The starting design was a 78-residue minibinder modeled against a DMP19 family protein from Herbaspirillum. All complexes described here were computed, and the binding outcomes are predictions drawn from them, not measurements.

Target sequence: MSDVERQYWAVGCLSGEVYNGGFDQYFYNSSGATYSAAVDGLKAMGATTSLLLLQQAKQMIFGFADVPEETRARRSIQMSVESDALQQRLDELDKQFWKDPDNLAMRSEKFAISHGLVRAE

Starting binder sequence: MSRRDRRRDIRFEEFYSRLFSARSAEELSRALDEVIEEHISKAESLDLPEERREKFIKNEVAFLKVFARIVLNRLERQ

Folding the sequences together gives this model.
């Protein structure tokens, strides 16, 4: 699987997890291992609002540390930083993401076409 | 209590992996129908606000359909 295909996949997983249970769930579940590819994909798609929301959620949970690849490590950190205040802030980011400010599915399709992954319809 | 007590590991990458593993256009079409049905069933089982559920279904179905086109394009170039 190419880097571009992986970036497409990662953005799809991010979107699914955030609509399902928010940014907290994205990092808590196995899809959280896609964080680096999701950042690269959102940048390449020009999805600047979605990218900012993801990076804010990452900063709130992990601070300046890298997002651990292992799910158990991410869950350990999330449990240690859990609070009502954090939950309220993450809820606000989730709500903004759910408004779909970048029209993410459309941008991801254009991204796939522009990289020759799929033919224009 | 937190949302974590109600979470389960949802394997969105498994949907993509099932599509990517298809060896023919026929297998791909069947796999796509199956993953879309599973996603819609999941979205309907959740206690989500209506607007959020509609976007959850619409956007993820769009992502899955485009990924299936990516896989189809790869199969046609083999």
């Amino acid at each position: 699987m190419s880097d571009v295909e992986r970036q497409y996949w990662a953005v799809g997983c991010l979107s699914g997890e955030v609509y399902n249970g928010g940014f907290d769930q994205y990092f808590y579940n196995s899809s959280g291992a896609t964080y680096s590819a999701a950042v690269d994909g959102l940048k390449a798609m020009g999805a600047t609002t979605s990218l900012l929301l993801l990076q804010q959620a990452k900063q709130m949970i992990f601070g300046f540390a890298d997002v651990p690849e292992e799910t158990r490590a991410r869950r350990s950190i999330q449990m240690s930083v859990e609070s009502d205040a954090l939950q309220q802030r993450l809820d606000e980011l989730d709500k903004q993401f759910w408004k779909d400010p970048d029209n993410l599915a459309m941008r991801s399709e254009k991204f796939a076409i522009s990289h020759g992954l799929v033919r224009a319809e | 209590m937190s949302r974590r007590d109600r979470r389960r590991d949802i394997r969105f990458e498994e949907f993509y992996s099932r599509l990517f593993s298809a060896r023919s256009a026929e297998e791909l079409s069947r796999a796509l129908d199956e993953v879309i049905e599973e996603h819609i069933s999941k979205a309907e089982s959740l206690d989500l606000p209506e607007e959020r559920r509609e976007k959850f279904i619409k956007n993820e179905v769009a992502f899955l359909k485009v990924f299936a086109r990516i896989v189809l394009n790869r199969l046609e170039r083999q």

The binder's first helix presented arginines to target Asp24 and Glu82. Its second lay against target Trp9, Gly12 and Cys13, while its fourth ran from target Tyr19 past Tyr8 to Val118. This design was the first baseline, and each variant was built on and compared with the best design so far. Mutations always refer to the binder.

Glu13Lys with Glu60Gln left the prediction essentially unchanged. Lys13 gave up hydrogen bonds to target Ser30 and Ser31 but still packed against Trp9, and Gln60 lost target Ser15 while holding Gly16. The lost hydrogen bonds appeared dispensable, at least in this combination.

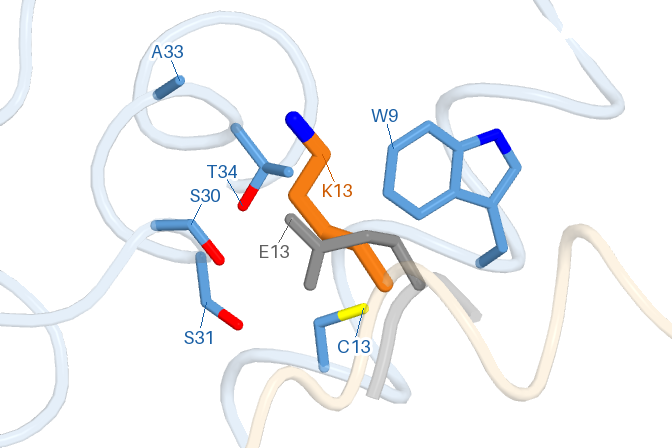
Glu13Lys near target Trp9, Ser30 and Ser31, with the old side chain gray, the new one orange and target residues blue. The close-ups each come from a single predicted structure, whose polar contacts are dashed; some don't hold up in repeat predictions, and the text doesn't count them.

Arg4Leu with Arg69Phe came out far behind in the prediction. Arg4 had formed a salt bridge with target Glu82, and Arg69 with Glu109 and Glu121. Leu4 found no lasting partner, and Phe69 only grazed the target. Hydrophobic groups probably suited these acidic surroundings poorly, though the cost could not be divided between them.

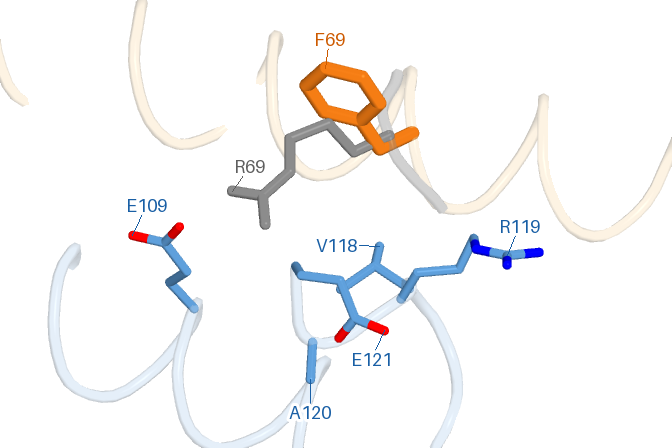
Arg69Phe near target Glu109, Val118 and Glu121.

The modeled interaction weakened with Asp9Gly and Tyr16Val. Tyr16 had covered target Trp9, Gly12 and Cys13, whereas the short valine reached only Trp9. Asp9 had scarcely met the target, so lost packing was a plausible cause, although glycine might also have loosened the first helix.

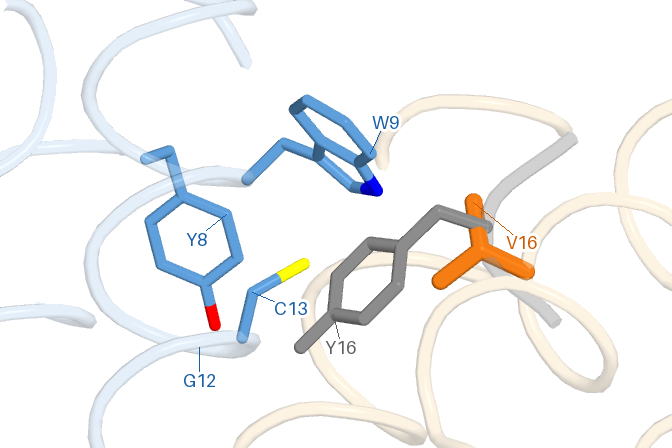
Tyr16Val near target Trp9, Gly12 and Cys13.

A variant combining Arg7His, Glu13Leu, Lys55Gln and Phe67Asn fell far behind in the prediction. His7 lost the salt bridge to target Asp24 and the packing on Tyr28. Leu13 kept its packing without hydrogen bonds, Gln55 drew back from target Tyr19, and Asn67 offered target Tyr8 a small polar group in place of a ring. Any of these could have contributed.

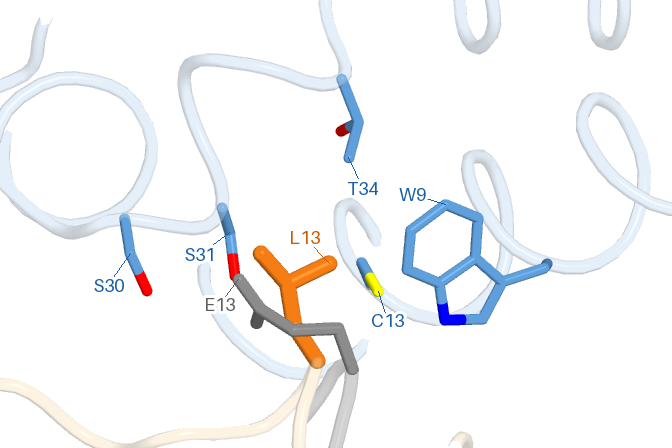
Glu13Leu near target Trp9, Cys13, Ser30 and Ser31.

Arg7Phe with Tyr16Phe came out ahead in the prediction, and both mutations entered the baseline. Phe7 surrendered the salt bridge but spread over target Gly21, Asp24, Gln25 and Tyr28, its backbone hydrogen-bonding to Asn29. Phe16 kept the tyrosine's contacts. A flat ring can lie close against glycine, which has no side chain, so position 7 was the likelier source of the gain.

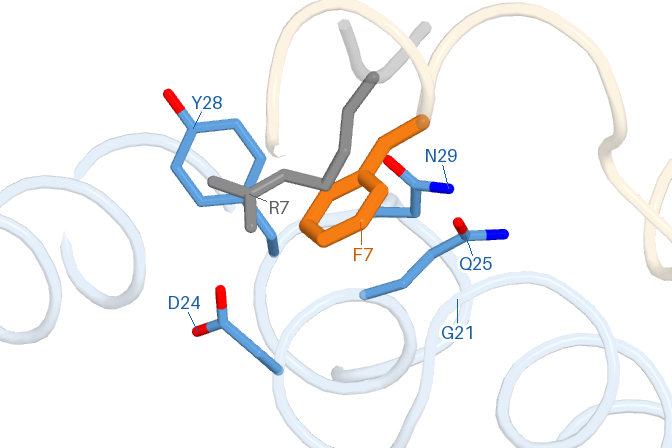
Arg7Phe near target Gly21, Asp24, Gln25 and Tyr28.

With Glu13Lys, Phe16Tyr, Arg52Gln and Phe63Gln, the modeled interaction became weaker. Phe63 had nestled among target Tyr8, Val11, Gly12, Ser15, Leu104, Ala105 and Ser108. Gln63 hydrogen-bonded to Ser15 but packed only on Ala105, and Gln52 lost the arginine's hydrogen bonds to the backbone of target Tyr19 and Asn20. Positions 13 and 16 kept their packing, which pointed toward the glutamines.

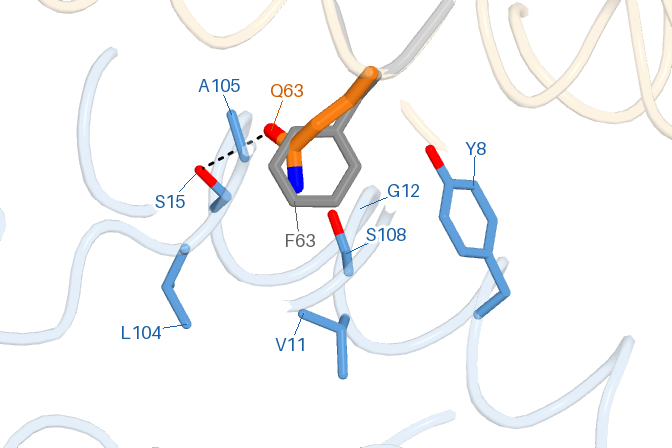
Phe63Gln near target Tyr8, Ser15, Leu104 and Ala105.

Ser17Met with Phe63Asn also trailed the baseline in the prediction. Met17 reached target Met1, but Asn63 retained only the backbone hydrogen bond to target Tyr8. A small amide presumably could not fill the largely nonpolar pocket that the ring had occupied.

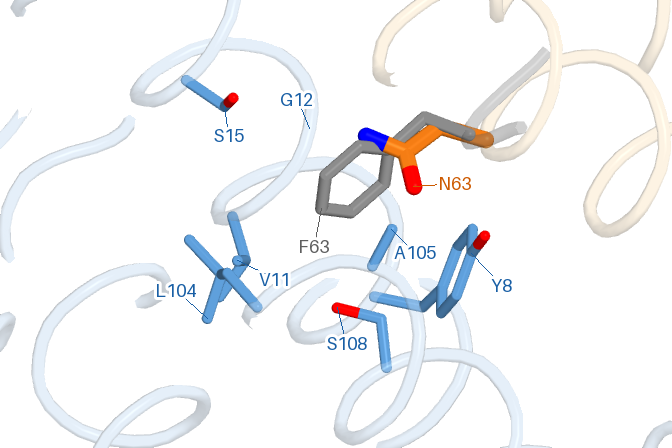
Phe63Asn near target Tyr8, Val11, Gly12 and Leu104.

Phe7Tyr, Leu46Phe, Asn59Ser and Phe63Leu together made the modeled interaction much weaker. Tyr7 hydrogen-bonded to target Asp24 but lost Gly21, Phe46 settled against target Asn20, and Ser59 exchanged target Tyr19 and Asp100 for Ser15. Leu63 touched only target Tyr8 and Gly12, suggesting that the pocket needed reach as well as hydrophobicity, though the other mutations clouded that reading.

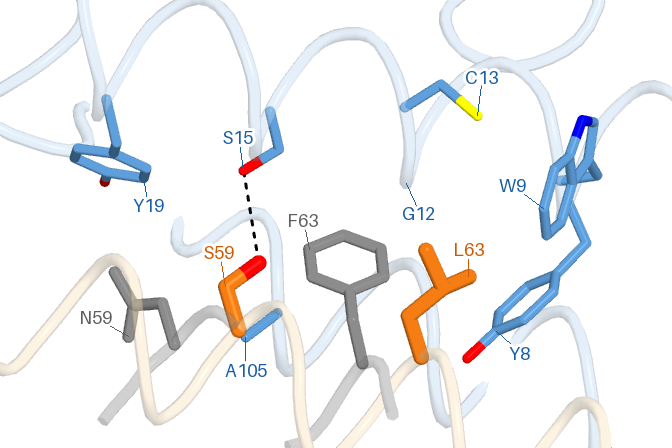
Phe63Leu and Asn59Ser near target Tyr8, Gly12, Ser15 and Tyr19.

Arg4Glu with Leu46Ala drew level with the baseline in the prediction. The reversed charge lost salt bridges to target Asp24 and Glu82, but found target Arg75 and a hydrogen bond to Tyr28, perhaps in compensation. Position 46 only brushed target Asn20 before and after.

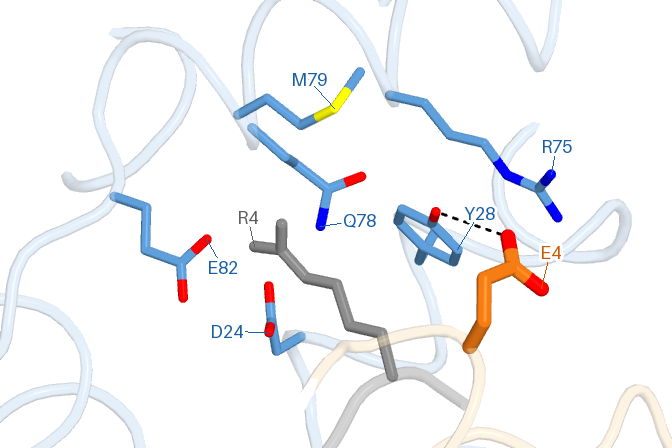
Arg4Glu near target Asp24, Tyr28, Arg75 and Glu82.

The modeled interaction grew stronger with Phe15Gln, Phe56Met, Glu60Gln and Asn73Leu, and all were carried forward. Position 15 lay outside the interface. Met56 kept target Tyr19 and Asn20 but released Gly16, while Gln60 retained only its hydrogen bond to the Gly16 backbone. Leu73 traded backbone hydrogen bonds for packing on target Val118. That nonpolar pairing, or removing a charge from the interface, may have helped, but the contacts did not clearly explain the gain.

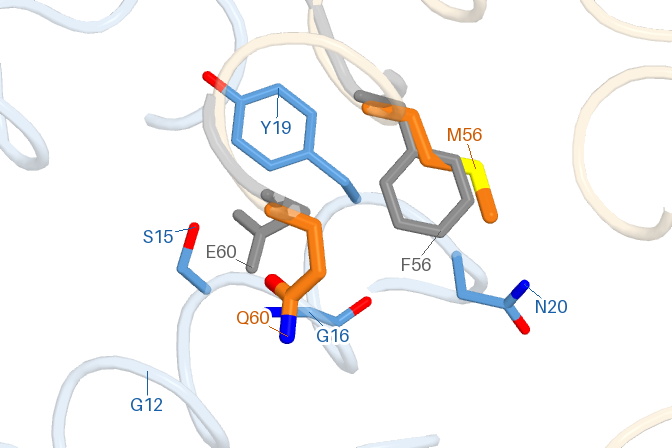
Glu60Gln and Phe56Met near target Ser15, Gly16, Tyr19 and Asn20.

Arg4Glu with Phe20Tyr made no appreciable difference to the prediction. Tyr20 packed on target Met1 and Trp9 as phenylalanine had. This time Glu4 found no replacement salt bridge and merely grazed target Tyr28, suggesting that the arginine's ion pairs, probably exposed to water, were worth little.

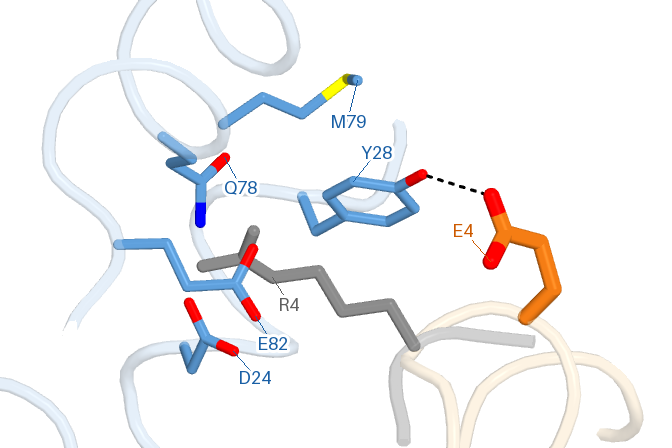
Arg4Glu near target Asp24, Tyr28 and Glu82.

Arg8Asn with Phe12Pro moved ahead in the prediction and became the baseline. Asn8 lost a marginal contact with target Asn29, and Pro12 kept target Gly16 and Glu17 while releasing Cys13 and Asn20. Nearby, binder Arg6 and Ile10 engaged target Asn20, and the Phe7 backbone bonded to target Gln25. Proline often suits the start of a helix, and here it may have helped seat the preceding segment.

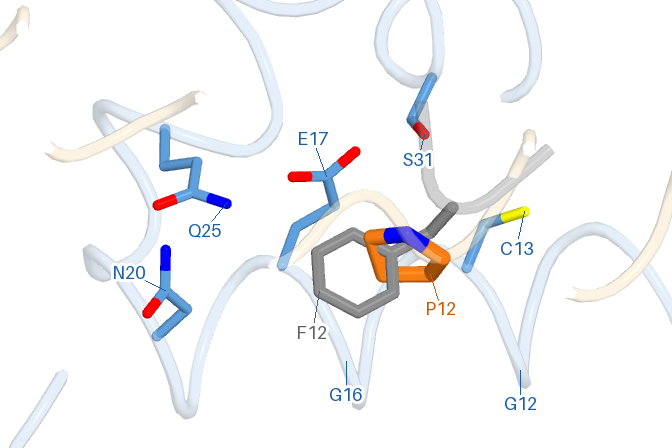
Phe12Pro near target Cys13, Gly16, Glu17 and Asn20.

Arg4Glu, Phe7Trp, Phe20Tyr and Phe63Met together weakened the modeled interaction. Glu4 lost contact and Tyr20 packed on target Met1 and Trp9, but that pair had been neutral on an earlier baseline. More likely causes were the bulky Trp7, which kept only target Tyr28, and Met63, which no longer packed on target Tyr8, Ser15, Leu104 or Ser108.

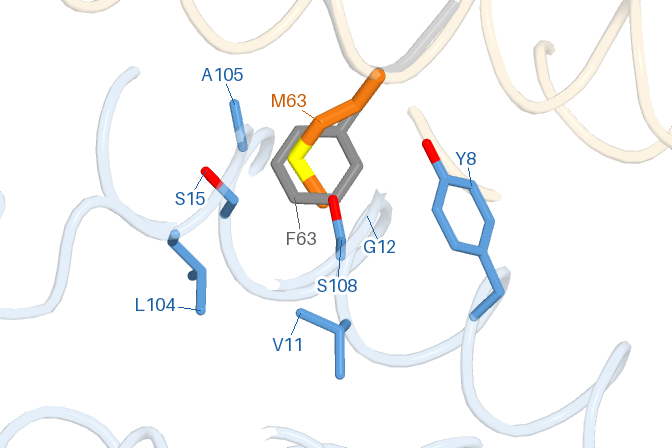
Phe63Met near target Tyr8, Val11, Gly12 and Ala105.

Arg69Lys with Glu76Gly neither gained nor lost ground in the prediction. Salt bridges to target Glu109 and Arg119 disappeared, while Lys69 still packed on Val118. These peripheral ion pairs seemed to matter little, so lost salt bridges alone might not explain the earlier setback involving Phe69.

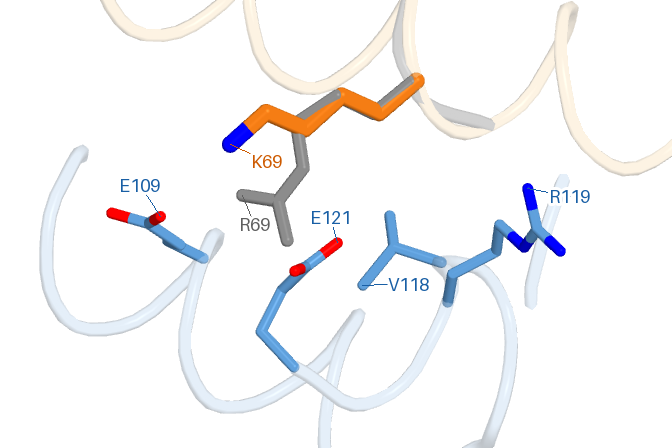
Arg69Lys near target Glu109 and Val118.

Ile10Thr with Val66His left the modeled interaction far weaker. Thr10 slipped away from target Asn20 and Gln25, and neighboring Phe7 lost target Gly21. His66 hydrogen-bonded to target Glu109 but gave up packing on Tyr8. Both sites had exchanged a branched hydrocarbon for a more polar group, apparently at the expense of a close fit.

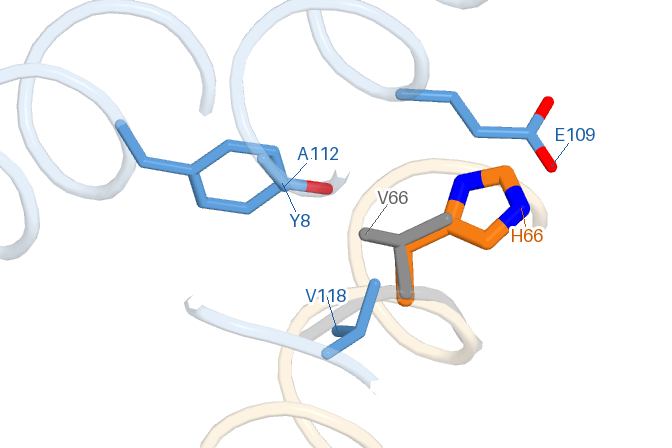
Val66His near target Tyr8 and Glu109.

For Phe20Tyr with Arg77Lys, the prediction held steady. Tyr20 stayed on target Met1, and Lys77 lost only a glancing contact with target Gly116. Both conservative changes seemed tolerable at the rim, even though binder Arg74 let go of target Glu5.

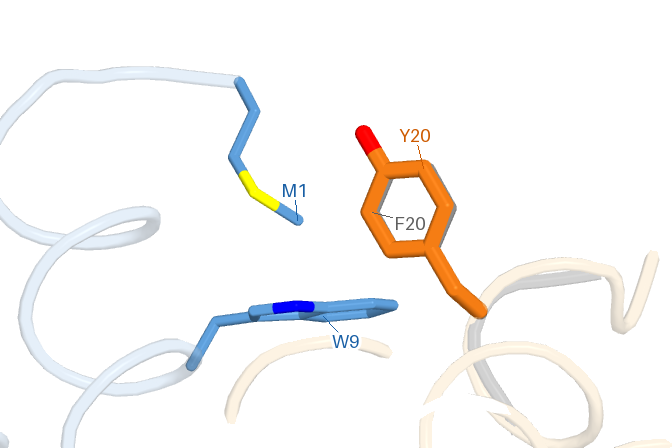
Phe20Tyr near target Met1 and Trp9.

Glu13Ile, Phe16Leu, Phe20Tyr and Met56Gln came out behind in the prediction. Ile13 lost the hydrogen bond to target Ser30, Tyr20 stayed on target Met1, and Gln56 hydrogen-bonded to target Asn20 instead of packing on it. Leu16, like valine before it, reached target Trp9 but not Gly12 or Cys13, again suggesting that this surface suited a ring.

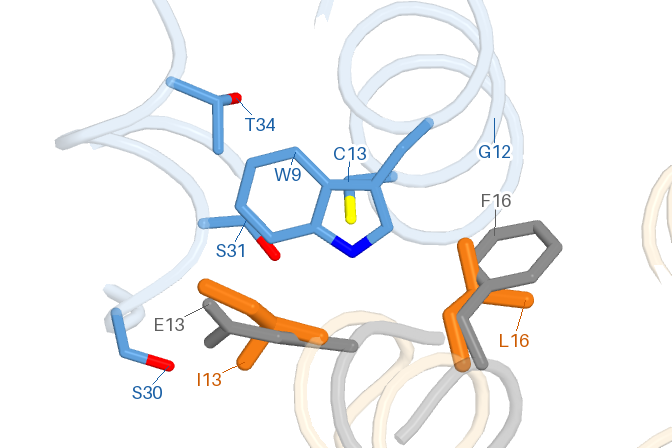
Glu13Ile and Phe16Leu near target Trp9, Gly12, Cys13 and Ser30.

The best design overall was the baseline established by Arg8Asn and Phe12Pro, which also carried Arg7Phe, Phe15Gln, Tyr16Phe, Phe56Met, Glu60Gln and Asn73Leu. It came out far ahead of the start in the prediction, and its interface was modeled with confidence.

Final binder sequence: MSRRDRFNDIRPEEQFSRLFSARSAEELSRALDEVIEEHISKAESLDLPEERREKMIKNQVAFLKVFARIVLLRLERQ

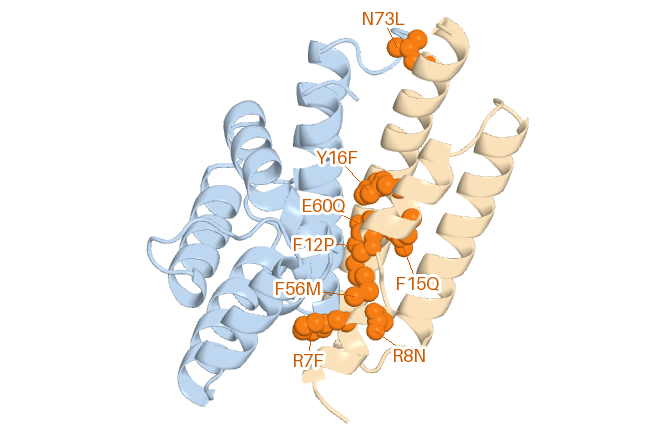
The final complex, with the target pale blue, the binder pale orange and side chains that differ from the start as orange spheres.

Because mutations were made in groups, the preferences of individual positions remained inferences. Above all, the predictions favored rings lying against the target's glycines: binder Phe63 in the pocket around Tyr8, Gly12 and Leu104, Phe7 across Gly21 and Tyr28, and Phe16 over Trp9, Gly12 and Cys13. Around these they favored nonpolar Ile10, Met56, Val66 and Leu73 in the binder, with Pro12 opening the second helix and neutral Gln60 beside target Gly16. Charges at binder positions 4, 13 and 76 appeared negotiable, and position 20 accepted phenylalanine or tyrosine. They argued against smaller or polar side chains at 63, aliphatic ones at 16, a larger ring at 7, and giving up close packing to gain a hydrogen bond.